# Shaping a nanobody against RcsF

The target is RcsF from Aeromonadales, and the sequence used may represent one domain of the protein. The site is largely helical, with an aromatic patch, an acidic stretch and a neighboring strand.

Target sequence: MKYLALLTALMLCSCSNFEVKTNLDPSNFTEYFKPSKVTEVTEEQLEKMPNRSLGIVSGLSCQIKDGDAIANEADARTEARLKAVDKGANAIKFGKCVRLENTPACKVSVTCYADALVVDEKSL

Starting nanobody: QLQLVESGGGLVQAGGSLRLSCTASGSAAFMGWFRQGPGKEREFVAVITNSGGSTYYVDSVKGRFTISRDNAKNTLYLQMNSLKSEDTAVYYCAALVTAYGPEHYWGKGTRVTVSS

Folding the sequences together gives this model.
Amino acid sequence: MKYLALLTALMLCSCSNFEVKTNLDPSNFTEYFKPSKVTEVTEEQLEKMPNRSLGIVSGLSCQIKDGDAIANEADARTEARLKAVDKGANAIKFGKCVRLENTPACKVSVTCYADALVVDEKSL
Amino acid sequence: QLQLVESGGGLVQAGGSLRLSCTASGSAAFMGWFRQGPGKEREFVAVITNSGGSTYYVDSVKGRFTISRDNAKNTLYLQMNSLKSEDTAVYYCAALVTAYGPEHYWGKGTRVTVSS
């Protein structure tokens, strides 16, 4: 089944699958969460280029209860990237992530920190 | 398998308001709204994170649309105010289970028609 229509099969097809009706280009959805204009940079790269910090941002991945999606660094880093975009960054330097269990809001939480930056785009 | 069911679409006059809902059968790290107008490609409208702390909107709807979620009910909302004819589209609820994997889901869509 084509990657785009398959999931529709759900219906059709007899199993009770509720598929995505327009999977024709699922990358559109994921591209939004990873804006192409915010480039991940390393400390070594920053030492070699003019840059300015817009401040530290953090992202949270939270599993509220059993059965919910497992908290993970990728989701936390994606939220941090969204915050960096919102501050006007064109680069981000990811730092540490912290995993905690049984916080007041989350059964498991992962918080990732990052520096939201403006760098010379030609240096990227 | 995550199931998404939209509701709340309809016919509304320009300048009016509508509230869309999307009930999910489980949780996902990111949920959002996309829309497809007549003869157009599907386009991003808004996204909200699982924590509800971060939202992002396409520029054409900023200040007019508000995305929100009620995690206890696994329900996503889109409050649409000051509607314009160019907002006419089928609106799709979407969910991305995790940012590093391919697992994502779409609803069947709900039609919004804005008349002049």

All structures and binding effects here are computed estimates that experiments would have to confirm. Each mutant is made from the best design so far, called the template, and every change is in the binder.

## 1. T98V

Problem: Binder Thr98 hydrogen-bonds to target Asn72 and Asp75. Rate T98V: helps, hurts, or neutral?

Solution: It hurts predicted binding badly and is discarded. No reliable bound structure emerges. Valine is about the size of threonine, so the likely cause is the loss of a hydroxyl beside polar target residues.

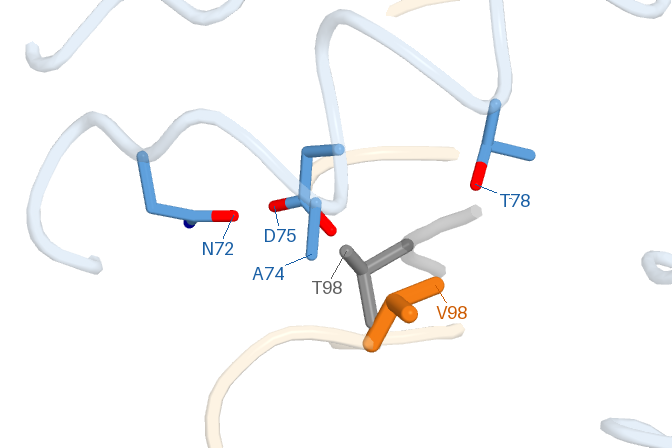
T98V near target Asn72 and Asp75, with the old side chain gray, the new one orange and target residues blue. Dashes in these pictures mark polar contacts in a single prediction; the discussion ignores those that don't recur across predictions.

## 2. L96F

Problem: Binder Leu96 rests against target Phe29, Thr30 and Phe33. Does L96F do anything to binding at all?

Solution: Yes, it strengthens predicted binding and enters the template. The binder shifts, and its Phe96 meets target Phe29 and Tyr32. Target Phe29 also gains contacts with binder Phe30 and Val47, and a backbone hydrogen bond with binder Ala99. This snugger fit probably outweighs the losses, which include the bond from binder Thr98 to target Asp75.

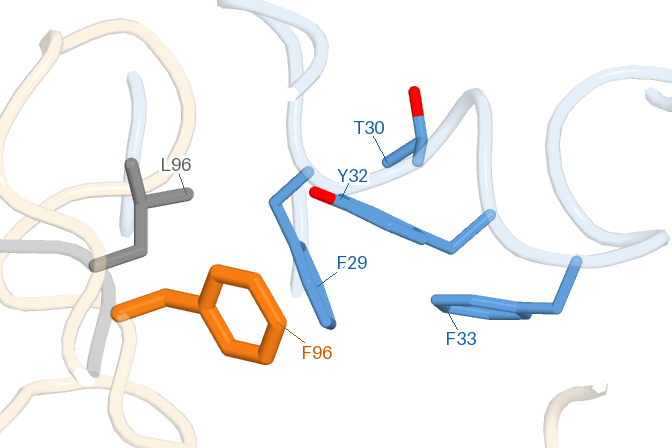
L96F among target Phe29, Thr30, Tyr32 and Phe33.

## 3. T49S+A99G

Problem: Binder Thr49 hydrogen-bonds to target Glu79. Binder Ala99 touches target Thr78 and bonds through its backbone to target Phe29 and Asp75. Is this binder improved by T49S+A99G?

Solution: It appears not; predicted binding worsens, and the template stands. Ser49 preserves the old contacts, but Gly99 keeps only the bond to target Asp75. The lost methyl and looser backbone at 99 may be responsible, although neither change is tested alone.

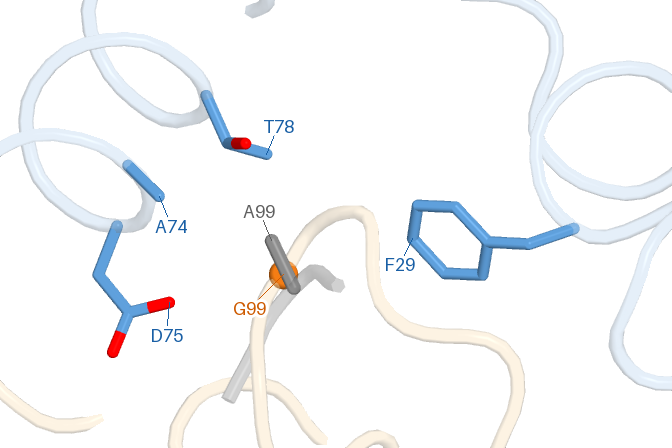
A99G beside target Phe29, Asp75 and Thr78.

## 4. G101S

Problem: Binder Gly101 only grazes target Ser27. Would G101S disrupt binding to the target?

Solution: Yes, modelled binding weakens, so glycine stays. Serine makes the same faint contact, while binder Phe30 loses touch with target Leu82. The local contacts do not explain this; perhaps the loop needs glycine's flexibility.

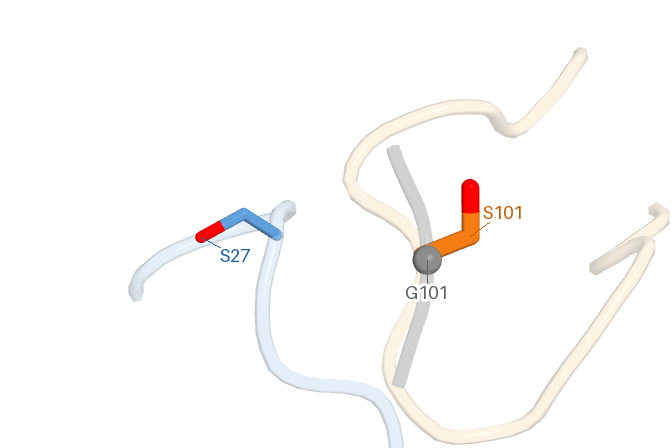
G101S next to target Ser27.

## 5. S27G+F30I

Problem: The binder's own Ser27 hydrogen-bonds to target Asp68, and its Phe30 lies against target Phe29, Asp75, Thr78 and Leu82. Is S27G+F30I likely to gain or lose affinity?

Solution: It is predicted to lose a great deal and is dropped. The mutant cannot be placed on the target with confidence. Losing the hydrogen bond, the broad aromatic ring or both could account for that.

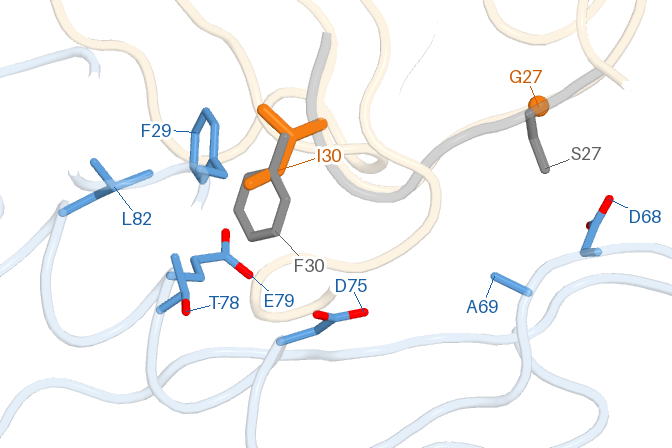
F30I and S27G laid onto the earlier design's pose, near target Phe29, Asp68, Thr78 and Leu82.

## 6. F96L+H104Y

Problem: Binder Phe96 contacts target Phe29 and Tyr32. Binder His104 touches target Ser27 and hydrogen-bonds to the backbone of target Pro26. Rate F96L+H104Y: helps, hurts, or neutral?

Solution: It hurts severely in the prediction, and the template is kept. No convincing complex forms. Restoring leucine undoes an earlier gain, but the starting design docks with Leu96, so the larger ring at 104 probably contributes too.

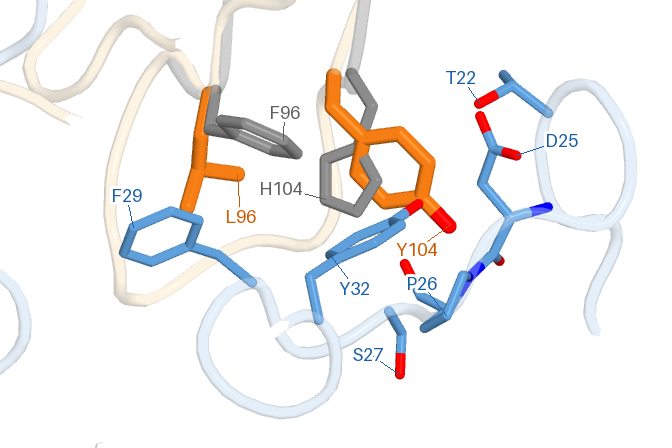
H104Y and F96L laid onto the earlier design's pose, with target Pro26, Ser27, Phe29 and Tyr32.

## 7. V97Y+T98L

Problem: Binder Val97 brushes target Ala69 and Asp75, while binder Thr98 now only skims target Asn72 and Asp75. Does V97Y+T98L do anything to binding at all?

Solution: Yes, it greatly weakens computed binding and is set aside. The binder's placement becomes uncertain. As with T98V, a nonpolar side chain may suit this polar patch poorly, though the bulk of Tyr97 could also matter.

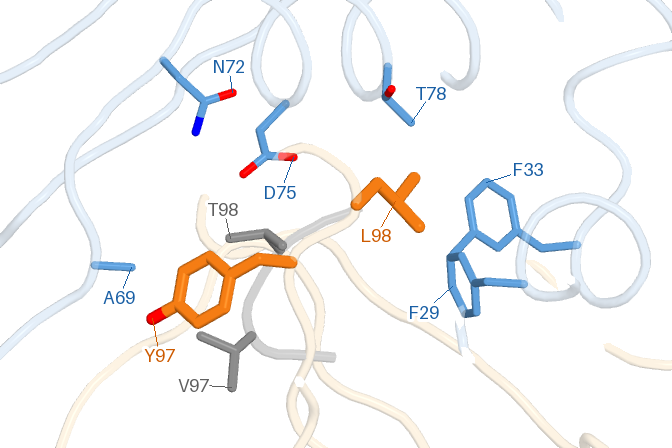
T98L and V97Y near target Ala69, Asn72 and Asp75.

## 8. A99R+H104Q

Problem: Binder Ala99 sits against target Thr78, with backbone bonds to target Phe29 and Asp75. Binder His104 engages target Pro26 and Ser27. Is this binder improved by A99R+H104Q?

Solution: It appears not; predicted binding is far worse, and neither change is kept. No dependable pose is found. Arginine may be too large where the backbone approaches the target so closely, but its effect cannot be separated from the loss of histidine.

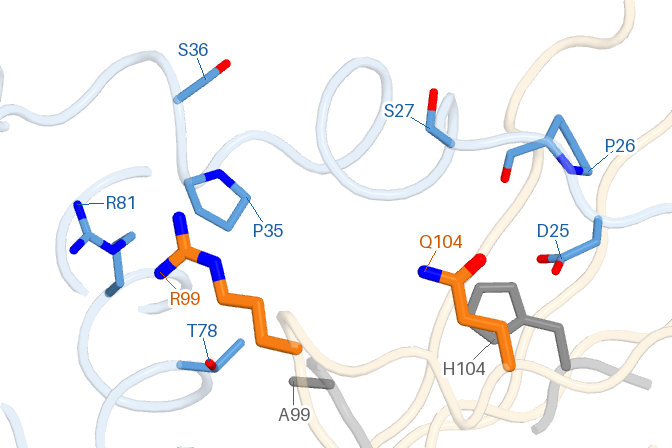
A99R and H104Q with target Pro26, Ser27, Thr78 and Arg81.

## 9. F30K+Y100F

Problem: Binder Phe30 contacts target Phe29, Asp75, Thr78 and Leu82, and binder Tyr100 leans on target Asn28 and Ala74. Would F30K+Y100F disrupt binding?

Solution: Yes, modelled binding is heavily disrupted, so the template stands. The mutant has no trustworthy bound arrangement. Lysine is the likelier culprit, since it puts a charge against a partly hydrophobic surface.

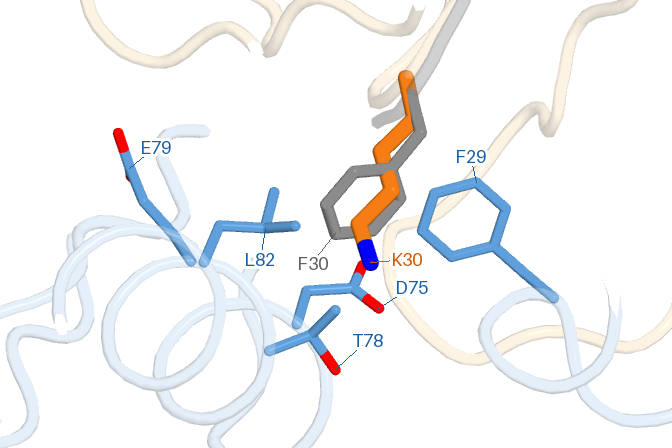
F30K laid onto the earlier design's pose, among target Phe29, Asp75, Thr78 and Leu82.

## 10. S54Y+Y100F

Problem: Binder Ser54 hydrogen-bonds to target Glu79, and binder Tyr100 touches target Asn28 and Ala74. Is S54Y+Y100F likely to gain or lose affinity?

Solution: Likely neither; predicted affinity roughly holds, and the template is unchanged. In a shifted pose, Tyr54 lies along target Glu79, Leu82 and Lys83 and hydrogen-bonds to Asp86. Phe100 makes only faint contacts, and some packing elsewhere is lost, so gains and losses may cancel. That Y100F is tolerated here points further toward F30K as the previous mutant's trouble.

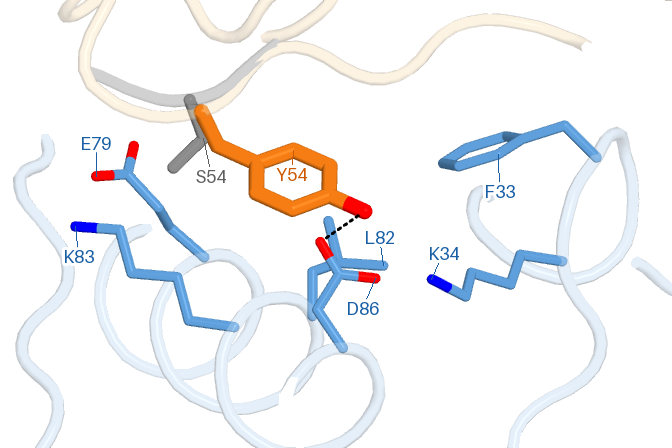
S54Y near target Glu79, Leu82, Lys83 and Asp86, with the old binder laid onto the new pose.

## 11. S54K+G101N

Problem: Binder Ser54 bonds to target Glu79, and binder Gly101 lies just within reach of target Ser27. Rate S54K+G101N: helps, hurts, or neutral?

Solution: It hurts predicted binding sharply and is discarded. No well-defined complex results, even though lysine could in principle pair with glutamate. Given G101S, losing the glycine is a plausible cause, but lysine may share the blame.

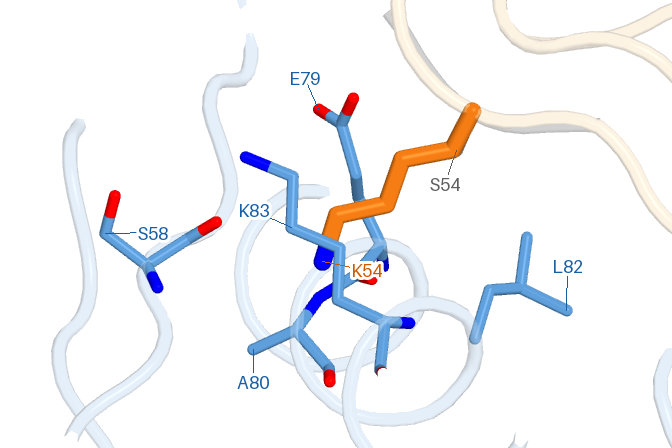
S54K laid onto the earlier design's pose, beside target Glu79, Leu82 and Lys83.

## 12. F96L+T98I

Problem: Binder Phe96 rests on target Phe29 and Tyr32, and binder Thr98 lightly contacts target Asn72 and Asp75. Does F96L+T98I do anything to binding at all?

Solution: Yes, it is predicted to weaken it greatly, and the template stays. The docking becomes unreliable. Both changes are suspect, as one removes a favorable ring and the other again makes position 98 nonpolar.

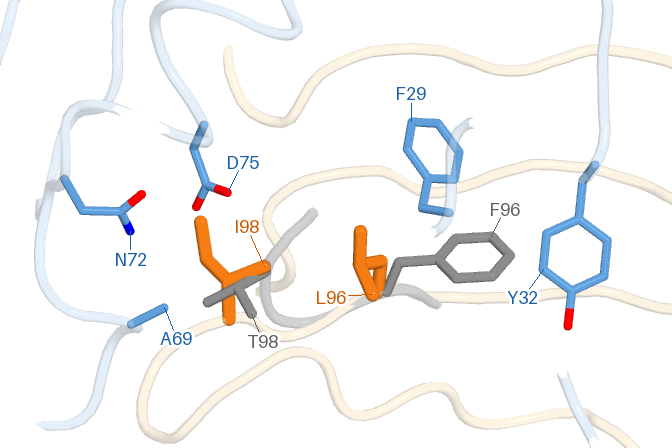
F96L and T98I laid onto the earlier design's pose, with target Phe29, Tyr32, Asn72 and Asp75.

## 13. G52S+Y100L

Problem: Binder Gly52 has no consistent contact with the target, while binder Tyr100 meets target Asn28 and Ala74. Is this binder improved by G52S+Y100L?

Solution: It appears so; predicted binding improves, and both changes join the template. Ser52 adds a hydrogen bond to target Glu79, and Leu100 still touches target Ala74. A new hydroxyl donor for the carboxylate is an attractive explanation, but neither change can take sole credit.

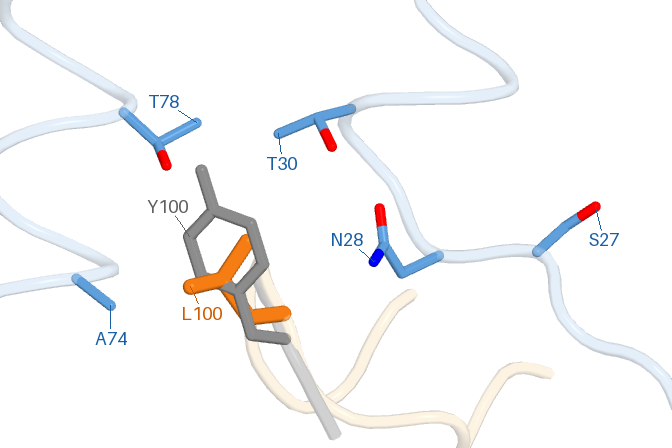
Y100L near target Asn28, Ala74 and Thr78.

## 14. F96Y

Problem: Binder Phe96 now nestles against target Asn28, Phe29 and Tyr32. Would F96Y disrupt binding?

Solution: Yes, computed binding declines, so phenylalanine stays. Tyr96 retains only target Phe29, although binder Phe44 picks up target Tyr32. The added hydroxyl probably fits poorly in this aromatic cluster, where it finds no hydrogen-bond partner on the target.

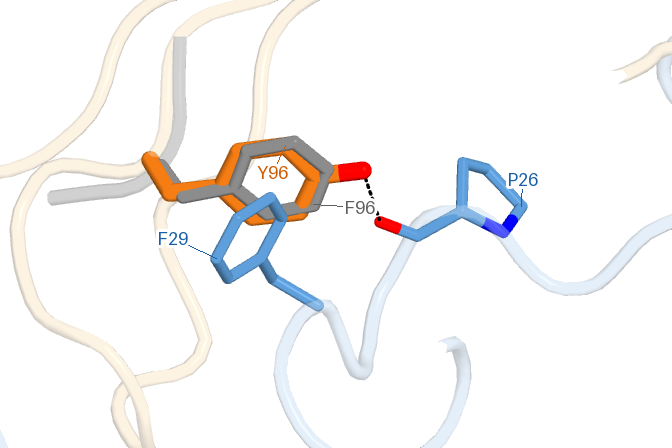
F96Y beside target Pro26 and Phe29, with the old binder laid onto the new pose.

## 15. Y56H+F96Y

Problem: Binder Tyr56 touches target Phe33, Leu82 and Val85, and binder Phe96 touches target Asn28, Phe29 and Tyr32. Is Y56H+F96Y likely to gain or lose affinity?

Solution: A large loss is predicted, and the mutant is dropped. The pose moves: His56 contacts target Val85 and bonds to Asp86, while Tyr96 meets target Phe29 and Phe33. Binder Phe30 and Val47 both lose target Phe29. Since F96Y alone costs less, histidine seems to add harm, perhaps by offering less hydrophobic surface.

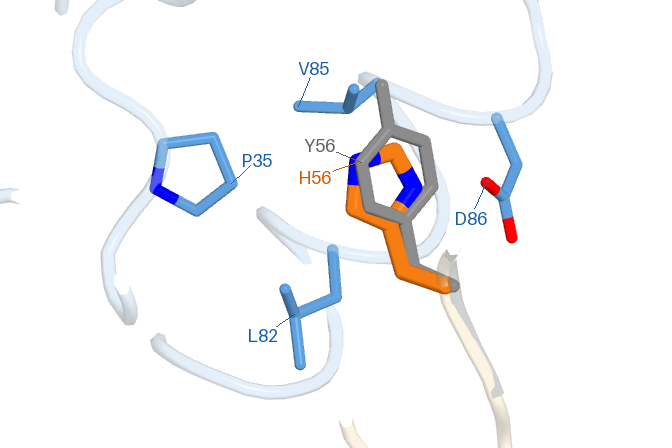
Y56H near target Leu82, Val85 and Asp86, with the old binder laid onto the new pose.

## 16. S51D+L100H

Problem: Binder Ser51 hydrogen-bonds to the backbone of target Leu60 and Cys62, and binder Leu100 touches target Ala74. Rate S51D+L100H: helps, hurts, or neutral?

Solution: It hurts modelled binding greatly, leaving the template in place. No credible pose remains. Charged aspartate cannot donate a hydrogen bond to the strand as serine's hydroxyl can, which may explain the loss, though histidine could also spoil a nonpolar contact.

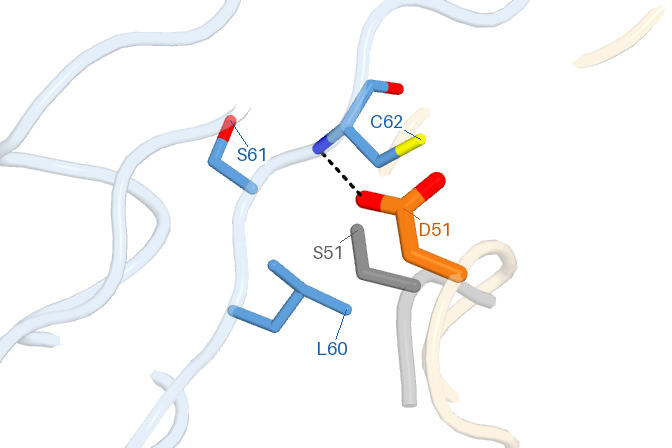
S51D against target Leu60, Ser61 and Cys62.

## 17. V47L+Y56F

Problem: Binder Val47 contacts target Phe29 and Leu82, and binder Tyr56 contacts target Phe33, Leu82 and Val85. Does V47L+Y56F do anything to binding at all?

Solution: Yes, it strengthens predicted binding, and both changes are kept. Leu47 spans target Phe29 and Phe33, while Phe56 lies along target Leu82, Lys83 and Asp86. Hydrogen bonds rearrange too: binder Ser54 replaces Thr49 as a partner of target Glu79, binder His104 gains target Tyr32, and binder Ser51 loses its bond to target Leu60. Better hydrophobic fit is a plausible reason, with the credit belonging to the pair.

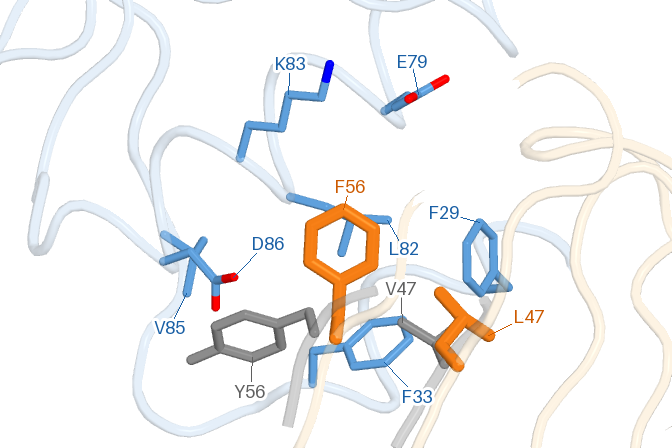
Y56F and V47L with target Phe29, Phe33, Leu82, Lys83 and Asp86.

## What this target wants

The best design carries V47L+G52S+Y56F+L96F+Y100L. It is predicted to bind far better than the start, with a confidently modelled interface.

Final sequence: QLQLVESGGGLVQAGGSLRLSCTASGSAAFMGWFRQGPGKEREFVALITNSSGSTFYVDSVKGRFTISRDNAKNTLYLQMNSLKSEDTAVYYCAAFVTALGPEHYWGKGTRVTVSS

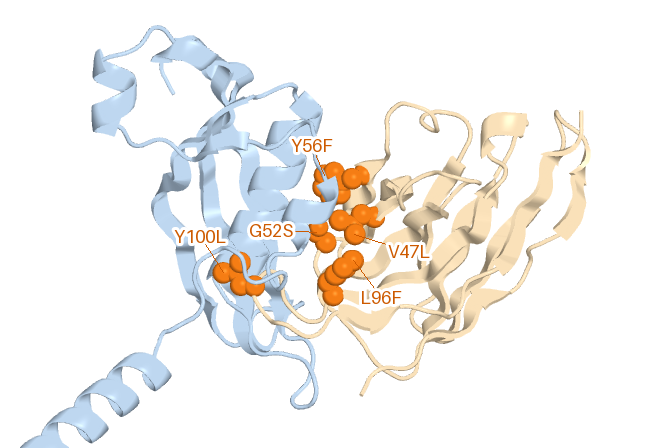
The whole final complex, with the target pale blue, the binder pale orange and side chains that differ from the start as orange spheres.

The predictions favor a hydrophobic core around target Phe29, Tyr32 and Phe33, supplied by binder Phe30, Phe34, Phe44, Leu47, Phe96 and Trp106, with His104 adding hydrogen bonds. The clearest evidence is at binder position 96, where phenylalanine beats both leucine and tyrosine. Binder Phe56 and Leu100 extend the nonpolar contact to target Leu82 and Ala74, respectively.

At the polar surfaces, they favor small hydroxyl side chains: binder Ser52 and Ser54 for target Glu79, binder Ser51 for the backbone of target Cys62, and threonine at binder position 98. Nearby, the binder loop does best with small residues, namely Ala99, whose backbone bonds to target Phe29 and Asp75, and Gly101.

Single changes argue against valine at binder position 98 and serine at 101. Charged residues at binder positions 30, 51, 54 and 99, histidine at 56 or 100, and replacements for His104 also look worth avoiding, though that evidence comes only from paired changes.